The target is ClpS, the ATP-dependent Clp protease adapter protein, from Cyanobacteriota.

Target sequence: MSVETLEKRSTNRKLAPRYRVLLHNDDYNSMEYVVQVLMQTVPSITQPQAVSIMMEAHTNGMALVITCAQEHAEFYCETLKNHGLTSTIEPEE

Starting binder sequence: SNYAAIAAFYTPETAELAREIVARRIPRLRATLEKAEKGEKVIPNPEEYLELLRIMRNTMKAIGAESLARQLDELIKMAEELLAKRKAQ

This is the structural model for those sequences.
């Protein structure tokens, strides 16, 4: 393997990784509040989507909020936590 | 959508935390945009990146954090220029 080939592989490792933002079960906040925080934090989420996310987290313990770039995921996760929700991120891959 | 609706979700305490969250992220966001301006493939979708910057800027404006809002306006301009370069060809 040539030096040029190794350098190209190293450069490709700088591609922007994607992350999943997860919402976890919440027995402390009202369903209405959870829906409103989701929509305010991630404006691309519609009300029906936010209701679906909230219900899945409640029913199954965890739900996918959005998959996005790392900086977005970290900001969304910290903002959800700022408003009292439980959230984590994980790499898509 | 409007600043009053955004502001309604903040207490003084959560507004202070939001300022801290944004302030911590601005240097990393700027560095990433500067790398992309130099041709590094760190922002494959500038439209998505611009959306984040606008969300952060609108939040800072809604809670009265004008200095942070102005810094985000600078980053928004950088992201808009990146998007324009890719579309203009």
């Amino acid at each position: 393997m040539s030096v040029e080939t190794l350098e190209k592989r190293s450069t490709n490792r700088k591609l922007a990784p994607r992350y999943r933002v997860l919402l976890h079960n919440d027995d402390y906040n009202s369903m209405e509040y959870v829906v409103q925080v989701l929509m305010q934090t991630v404006p691309s989420i519609t009300q029906p989507q936010a209701v679906s996310i909230m219900m899945e987290a409640h029913t199954n313990g965890m739900a996918l909020v959005i998959t996005c770039a790392q900086e977005h995921a970290e900001f969304y996760c910290e903002t959800l936590k700022n408003h009292g929700l439980t959230s984590t991120i994980e790499p898509e891959e | 959508s409007n600043y009053a609706a955004i502001a309604a979700f903040y207490t003084p305490e959560t507004a202070e935390l939001a300022r801290e969250i944004v302030a911590r992220r601005i240097p990393r966001l700027r560095a990433t945009l500067e790398k992309a301006e130099k041709g590094e493939k760190v922002i494959p979708n500038p439209e998505e990146y611009l959306e984040l910057l606008r969300i952060m800027r609108n939040t800072m404006k809604a809670i009265g954090a004008e200095s942070l809002a102005r810094q985000l306006d600078e980053l928004i301009k950088m992201a808009e220029e990146l998007l324009a370069k890719r579309k203009a060809q």

Every structure and outcome here is predicted, and none comes from measurement.

## Variant 1

Q: Would one anticipate weaker predicted binding than the starting design's with the binder mutations V22A, R24G, E48D and L52Y?

A: Yes, far weaker binding is predicted, with no reliable pose. Originally, binder R24 and E48 form salt bridges with target E78 and R18, respectively. Binder L52 rests against target E71, H72 and F75, while binder V22 only grazes F75. Glycine removes a charge, aspartate shortens another's reach and tyrosine may crowd the interface, but their effects cannot be separated.

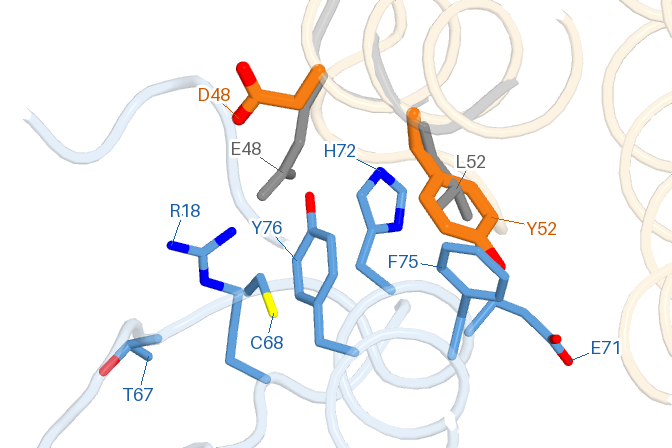
L52Y and E48D are laid onto the earlier pose, with old side chains gray, new ones orange and target residues, including R18, H72 and F75, blue. Dashes in these pictures mark polar contacts in a single prediction; the description keeps to bonds found in a majority of the models.

## Variant 2

Q: Would you expect F9T and L29R to help the starting design engage the target?

A: No, they are predicted to hinder it severely, leaving no convincing complex. In binder helix 1, F9 lies against target Q36, V37 and Q40, a surface that threonine is probably too small to cover. The change at binder L29, which meets target E71, may also contribute.

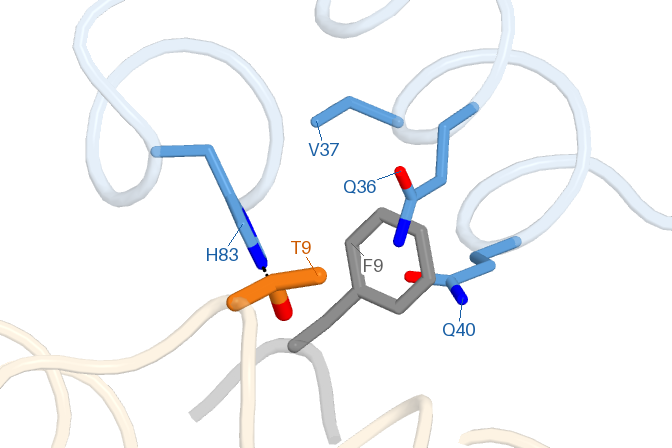
F9T is shown beside target Q36, V37, Q40 and H83.

## Variant 3

Q: Should K41M with T59M be considered a downgrade from the starting design?

A: No, it is a predicted upgrade, and both mutations carry forward. In binder helix 3, T59 has no lasting contact, whereas methionine reaches target F75. A flexible, nonpolar side chain plausibly suits that aromatic ring. The binder's loop mutation K41M gives up faint contact with target L15 and A16, and its share of the gain is unknown.

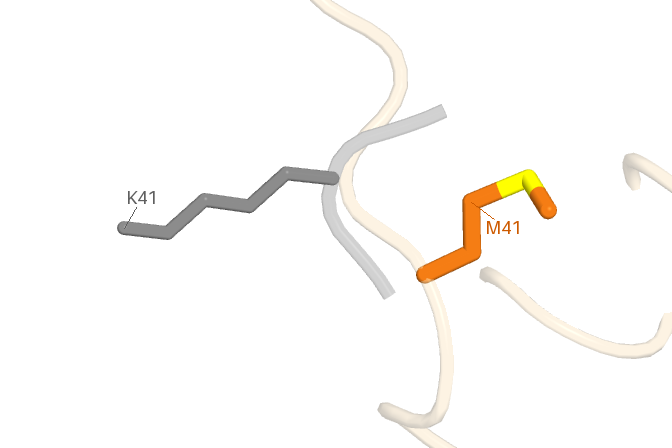
K41M is shown with the old binder laid onto the new pose and no target residue near enough to draw.

## Variant 4

Q: Does the pair I6Q and I21V favour predicted binding or disfavour it?

A: It disfavours predicted binding relative to the best design so far. Binder position 6 still brushes target Q40, and the smaller V21 in binder helix 2 still meets target F75 and E78. These contacts explain little, though elsewhere binder T14 loses its hold on target N82.

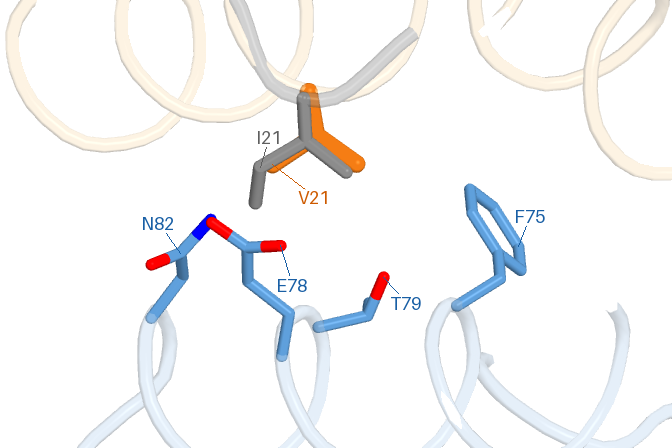
I21V is shown with target F75, E78, T79 and N82.

## Variant 5

Q: Would a variant with T14Q, A18L, I21G and M59Y be expected to bind more weakly than the best design so far, or more strongly?

A: Probably neither; the predictions are roughly equal, and it is not kept. The pose shifts, binder L18 reaches target F75, and binder Y59 hydrogen-bonds to the backbone of target Q40 and T41. Binder Q14 bonds to the backbone of target N82. Glycine, however, strips away the packing at binder position 21, so gains and losses may cancel.

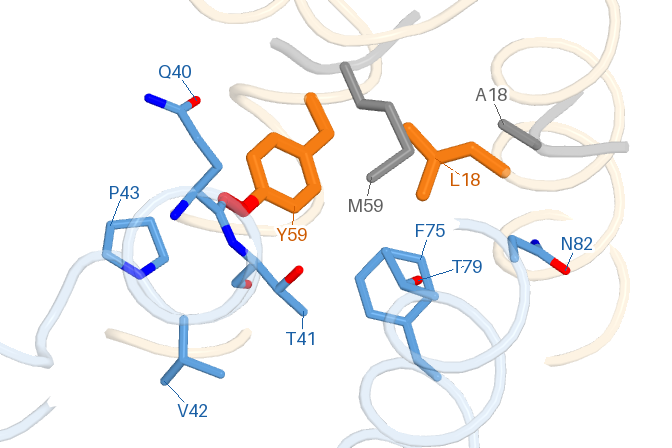
M59Y and A18L appear with target residues including Q40, T41, P43 and F75.

## Variant 6

Q: Would A18Y with L52E be predicted to bind less well than the best design so far?

A: Yes, much weaker binding is predicted, without a dependable pose. L52E puts a charge where leucine lay against target F75 and acidic E71, which could cause repulsion. Binder A18, only just touching target N82, also becomes much bulkier.

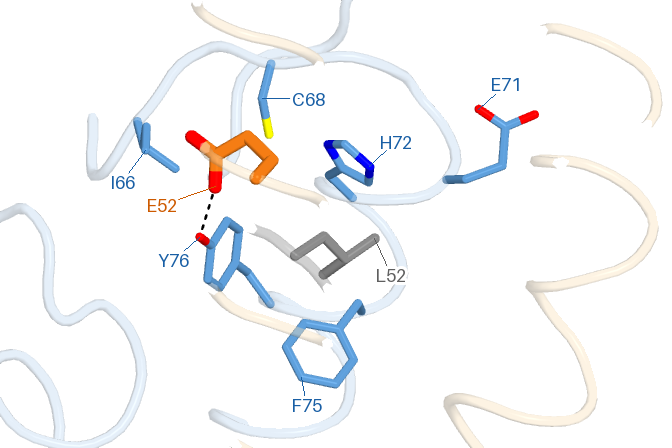
L52E is shown among target residues including E71, H72, F75 and Y76.

## Variant 7

Q: Would you expect L29D and M56F to help engagement?

A: No, they are expected to hinder it greatly, and the binder's placement becomes uncertain. Aspartate at binder position 29 may repel target E71. Binder M56 leans on target F75, where a rigid ring might fit less easily than methionine.

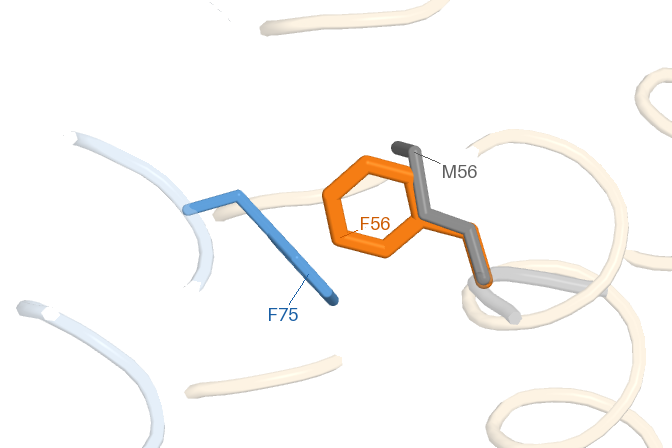
M56F is laid onto the earlier pose beside target F75.

## Variant 8

Q: Do I21E and R25G together favour modelled binding or disfavour it?

A: They strongly disfavour it in the prediction, which settles on no trustworthy pose. Binder R25 forms salt bridges with target E71, E74 and E78. Removing that arginine while replacing binder I21 with glutamate probably sets negative charge against an already acidic patch.

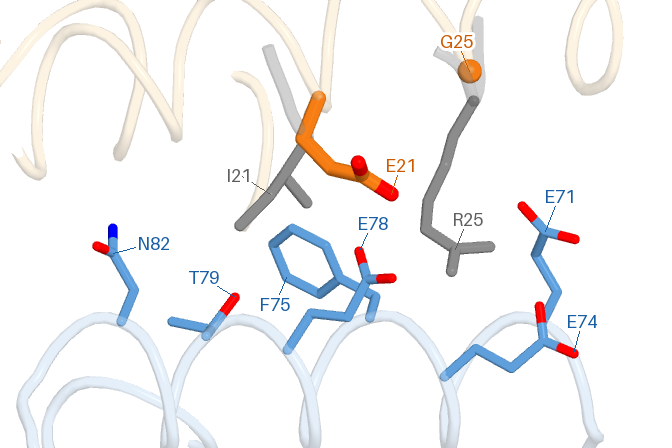
I21E and R25G are laid onto the earlier pose near target E71, E74, F75 and E78.

## Variant 9

Q: Should I21S with V22I count as a downgrade from the best design so far?

A: No, it is a computed upgrade, and both are kept. In a shifted pose, binder S21 hydrogen-bonds to target E78, and binder I22 presses against target F75, which valine only skimmed. The pair seems to divide the work, offering a hydroxyl to the carboxylate and more hydrocarbon to the ring.

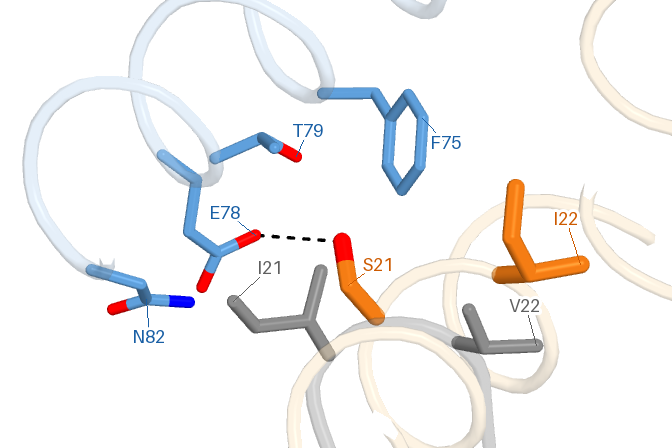
I21S and V22I are shown with target F75, E78, T79 and N82.

## Variant 10

Q: Would I6M, E13K, V42A and Y49H make predicted binding weaker or stronger?

A: Stronger, by prediction, and all four join the best design so far. The contacts do not readily explain why. Binder loop residue 42 loses its packing and backbone bonds along target R13 to A16, and binder H49 hardly reaches target H72. Binder M6 remains marginal and K13 makes no stable contact. Elsewhere, binder E48 and L52 gain packing on target H72 and F75, respectively, which may compensate.

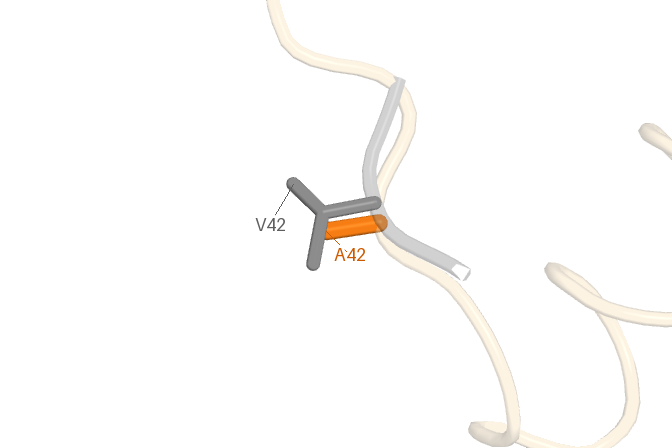
V42A is shown with the old binder laid onto the new pose and no target residue within drawing range.

## Variant 11

Q: Would one anticipate weaker predicted binding from N45D and R70K?

A: No, comparable binding is predicted, and the best design so far stays. Binder loop position 45 only grazes target R18 with either side chain, and position 70 in binder helix 4 has no persistent partner, so little appears to be at stake.

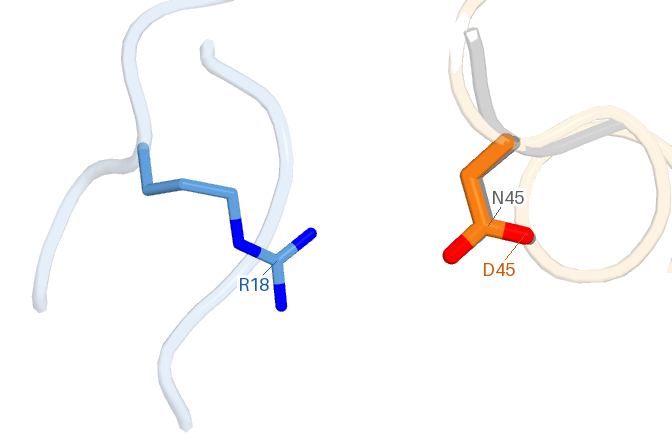
N45D is shown beside target R18.

## Variant 12

Q: Would you expect F9G, R28L, L52V and I55Y to help engagement?

A: No, a large loss is expected, with no credible pose. Glycine removes the binder's F9 ring, and valine shrinks binder L52 where it meets target H72, F75 and Y76. Tyrosine may overfill the space binder I55 occupies against target P43 and Y76. Binder R28 has only a slight contact with target E71 to lose.

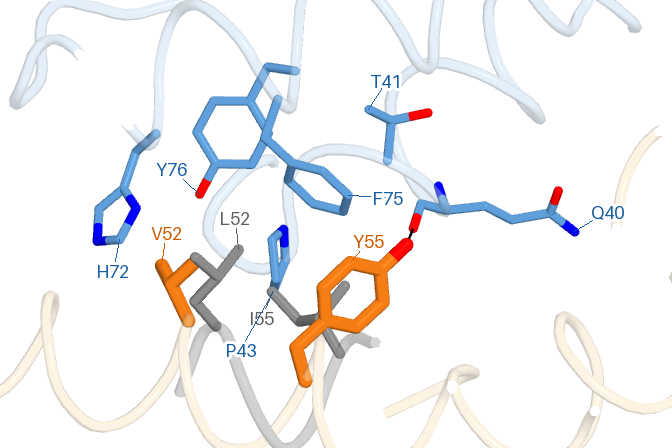
I55Y and L52V appear with target residues including P43, H72, F75 and Y76.

## Variant 13

Q: Is the variant with L17Q, L29K, E48T and H49Q a downgrade from the best design so far?

A: Yes, a steep predicted downgrade that leaves the pose unresolved. Binder L17 and L29, which rest on target N82 and E71, both become polar. Threonine probably cannot match binder E48 in reaching target R18 and the backbone of target A69. Binder H49 starts with little contact, but no single culprit can be identified.

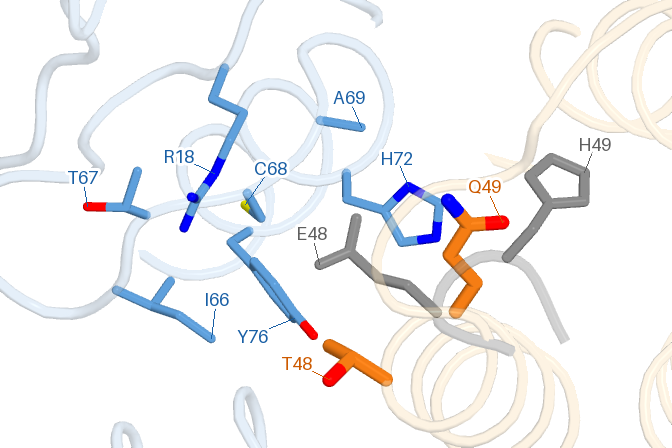
E48T and H49Q appear with target residues including R18, C68, A69 and H72.

## Variant 14

Q: Does T14H with H49Q favour modelled binding or disfavour it?

A: It heavily disfavours predicted binding. Yet binder position 14 still lies against target H83, and binder position 49 still skims target H72. Binder L52 loses target Y76 while other contacts appear, so the size of the drop is unexplained.

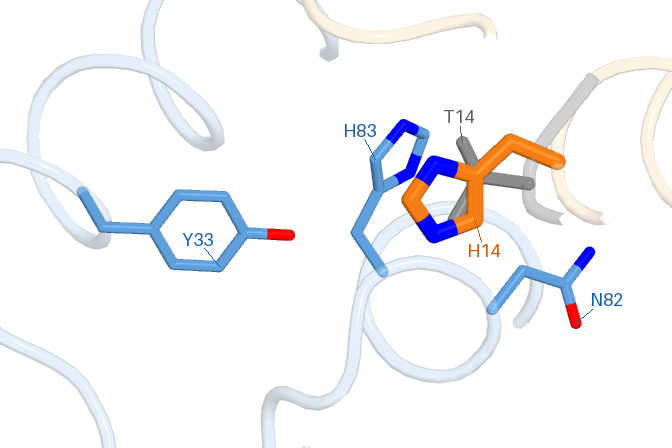
T14H is shown with target Y33, N82 and H83.

## Variant 15

Q: Would N45D with L52I be expected to bind more weakly than the best design so far, or more strongly?

A: More strongly, the prediction suggests, and both carry forward. Binder I52 keeps leucine's partners, target H72, F75 and Y76, while binder E48 and H49 gain hydrogen bonds to target H72. Binder D45 has no lasting contact, and variant 11, which includes it, is neutral. L52I is therefore the likelier cause, perhaps because its branching seats helix 3 better.

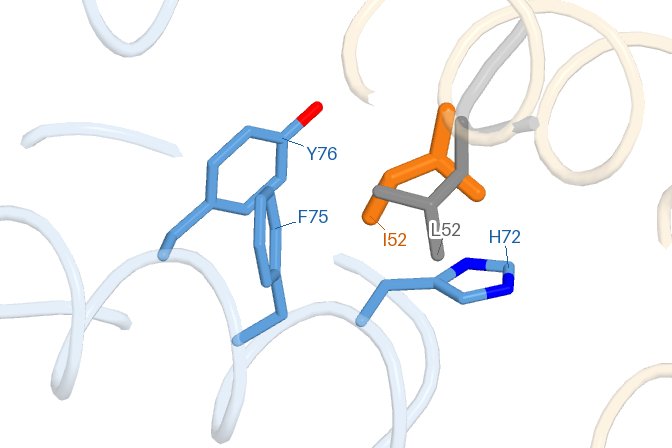
L52I is shown against target H72, F75 and Y76.

## Variant 16

Q: Would one anticipate weaker predicted binding from M6L, I22V, I52L and D73E?

A: Yes, weaker binding is predicted. Contacts at the mutated positions are unchanged, but binder E48 and H49 lose their hydrogen bonds to target H72. This reversal supports a role for isoleucine at binder position 52, although three other mutations accompany it.

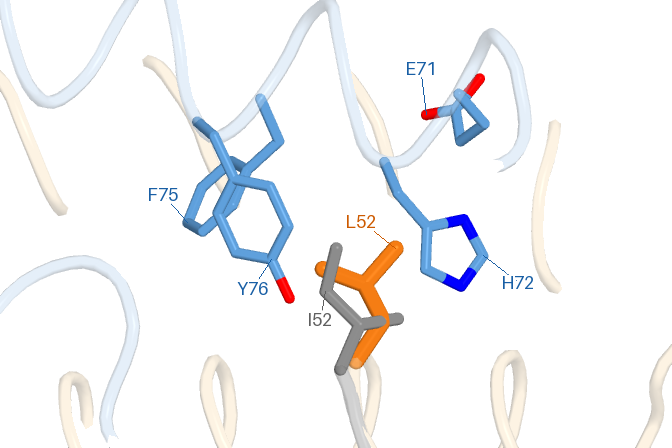
I52L is shown with target E71, H72, F75 and Y76.

## Variant 17

Q: Would you expect E48D and I55M to help engagement?

A: No, they are predicted to hinder it. Binder M55 adds contacts with target T41 and F75, but binder D48 loses glutamate's packing and its hydrogen bonds to target A69 and H72. Aspartate keeps the charge, yet seems one carbon too short.

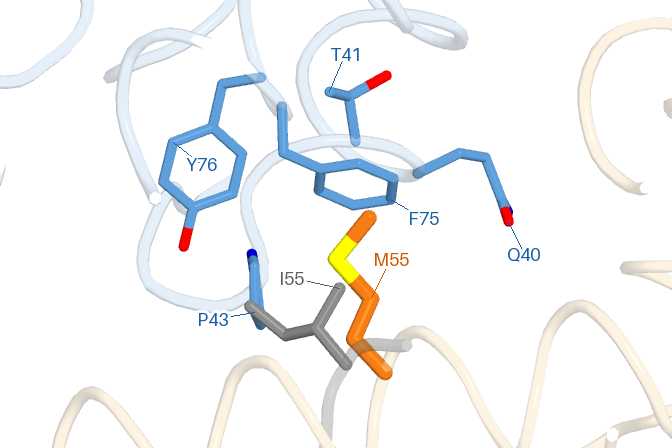
I55M is shown with target Q40, T41, P43, F75 and Y76.

## Variant 18

Q: Should S21R, R24H, E48S and I55L together be considered a downgrade?

A: Yes, a major predicted downgrade, with no reliable placement. Binder S21 and R24 both bond to target E78; arginine may be too large for the first site, and histidine too weakly charged for the second. Serine likely lacks the reach of binder E48, while I55L reshapes a side chain facing target P43 and Y76.

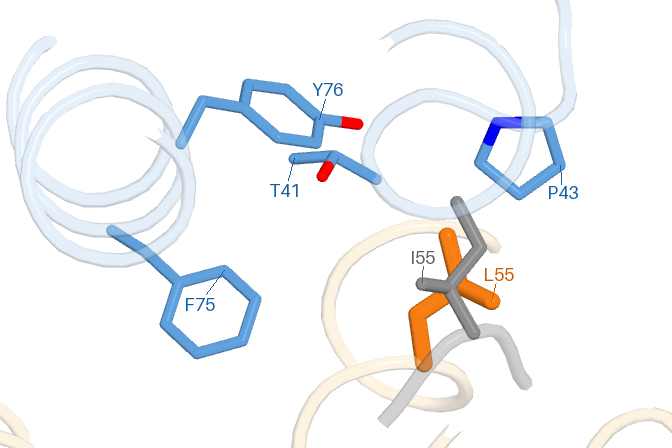
I55L is shown with target T41, P43, F75 and Y76.

## Variant 19

Q: Would L17A with S21H be expected to bind more weakly than the best design so far, or more strongly?

A: Much more weakly, by prediction, and no clear pose emerges. Alanine probably loses the contact of binder L17 with target N82, and histidine may not fit where binder S21 bonds to target E78.

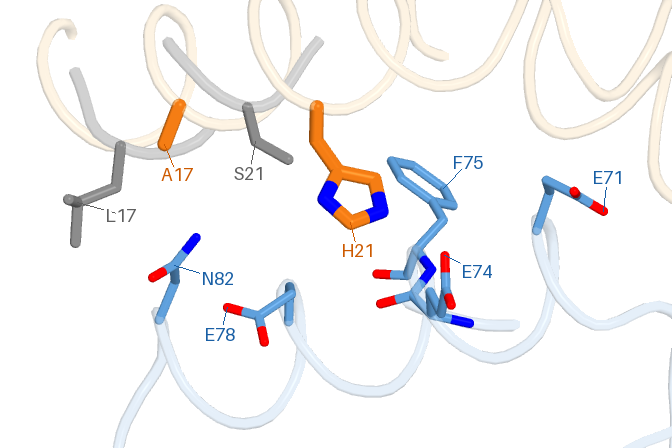
S21H and L17A appear with target residues including F75, E78 and N82.

## The final design

Variant 15 is the best overall, with a confidently modelled interface and a far better predicted outcome than the start. It carries I6M, E13K, I21S, V22I, K41M, V42A, N45D, Y49H, L52I and T59M.

Final binder sequence: SNYAAMAAFYTPKTAELARESIARRIPRLRATLEKAEKGEMAIPDPEEHLEILRIMRNMMKAIGAESLARQLDELIKMAEELLAKRKAQ

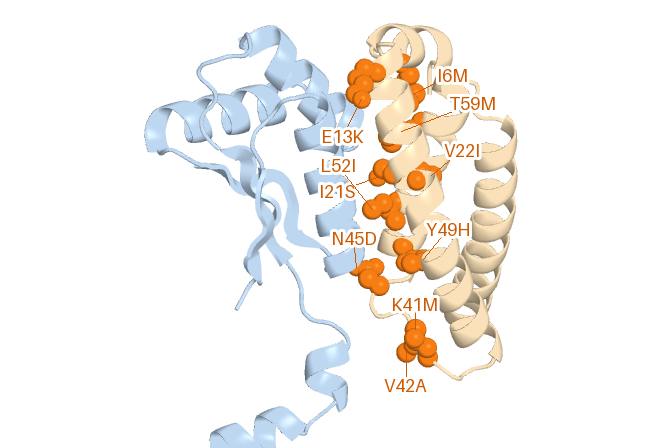
The whole final complex shows the target in pale blue, the binder in pale orange and side chains that differ from the start as orange spheres.

Because mutations come in groups, the preferences at single positions are inferences. The predictions favour a nonpolar cradle for target F75, built from binder I22, I52, M56 and M59. Beside it, binder I55 covers target P43 and Y76, and the aromatic binder F9 spans target Y33, Q36, V37, Q40 and H83. Binder T14 and L17 meet target H83 and N82.

Around this packing, they favour polar side chains of the right length: a small serine at binder position 21 and arginines at 24 and 25 for target E78, and glutamate at binder position 48 and histidine at 49 for target H72. They disfavour variants that bring acids toward target E71 and E78, shrink binder F9, L17 or E48, put arginine or histidine at position 21, or make position 52 charged, aromatic or smaller.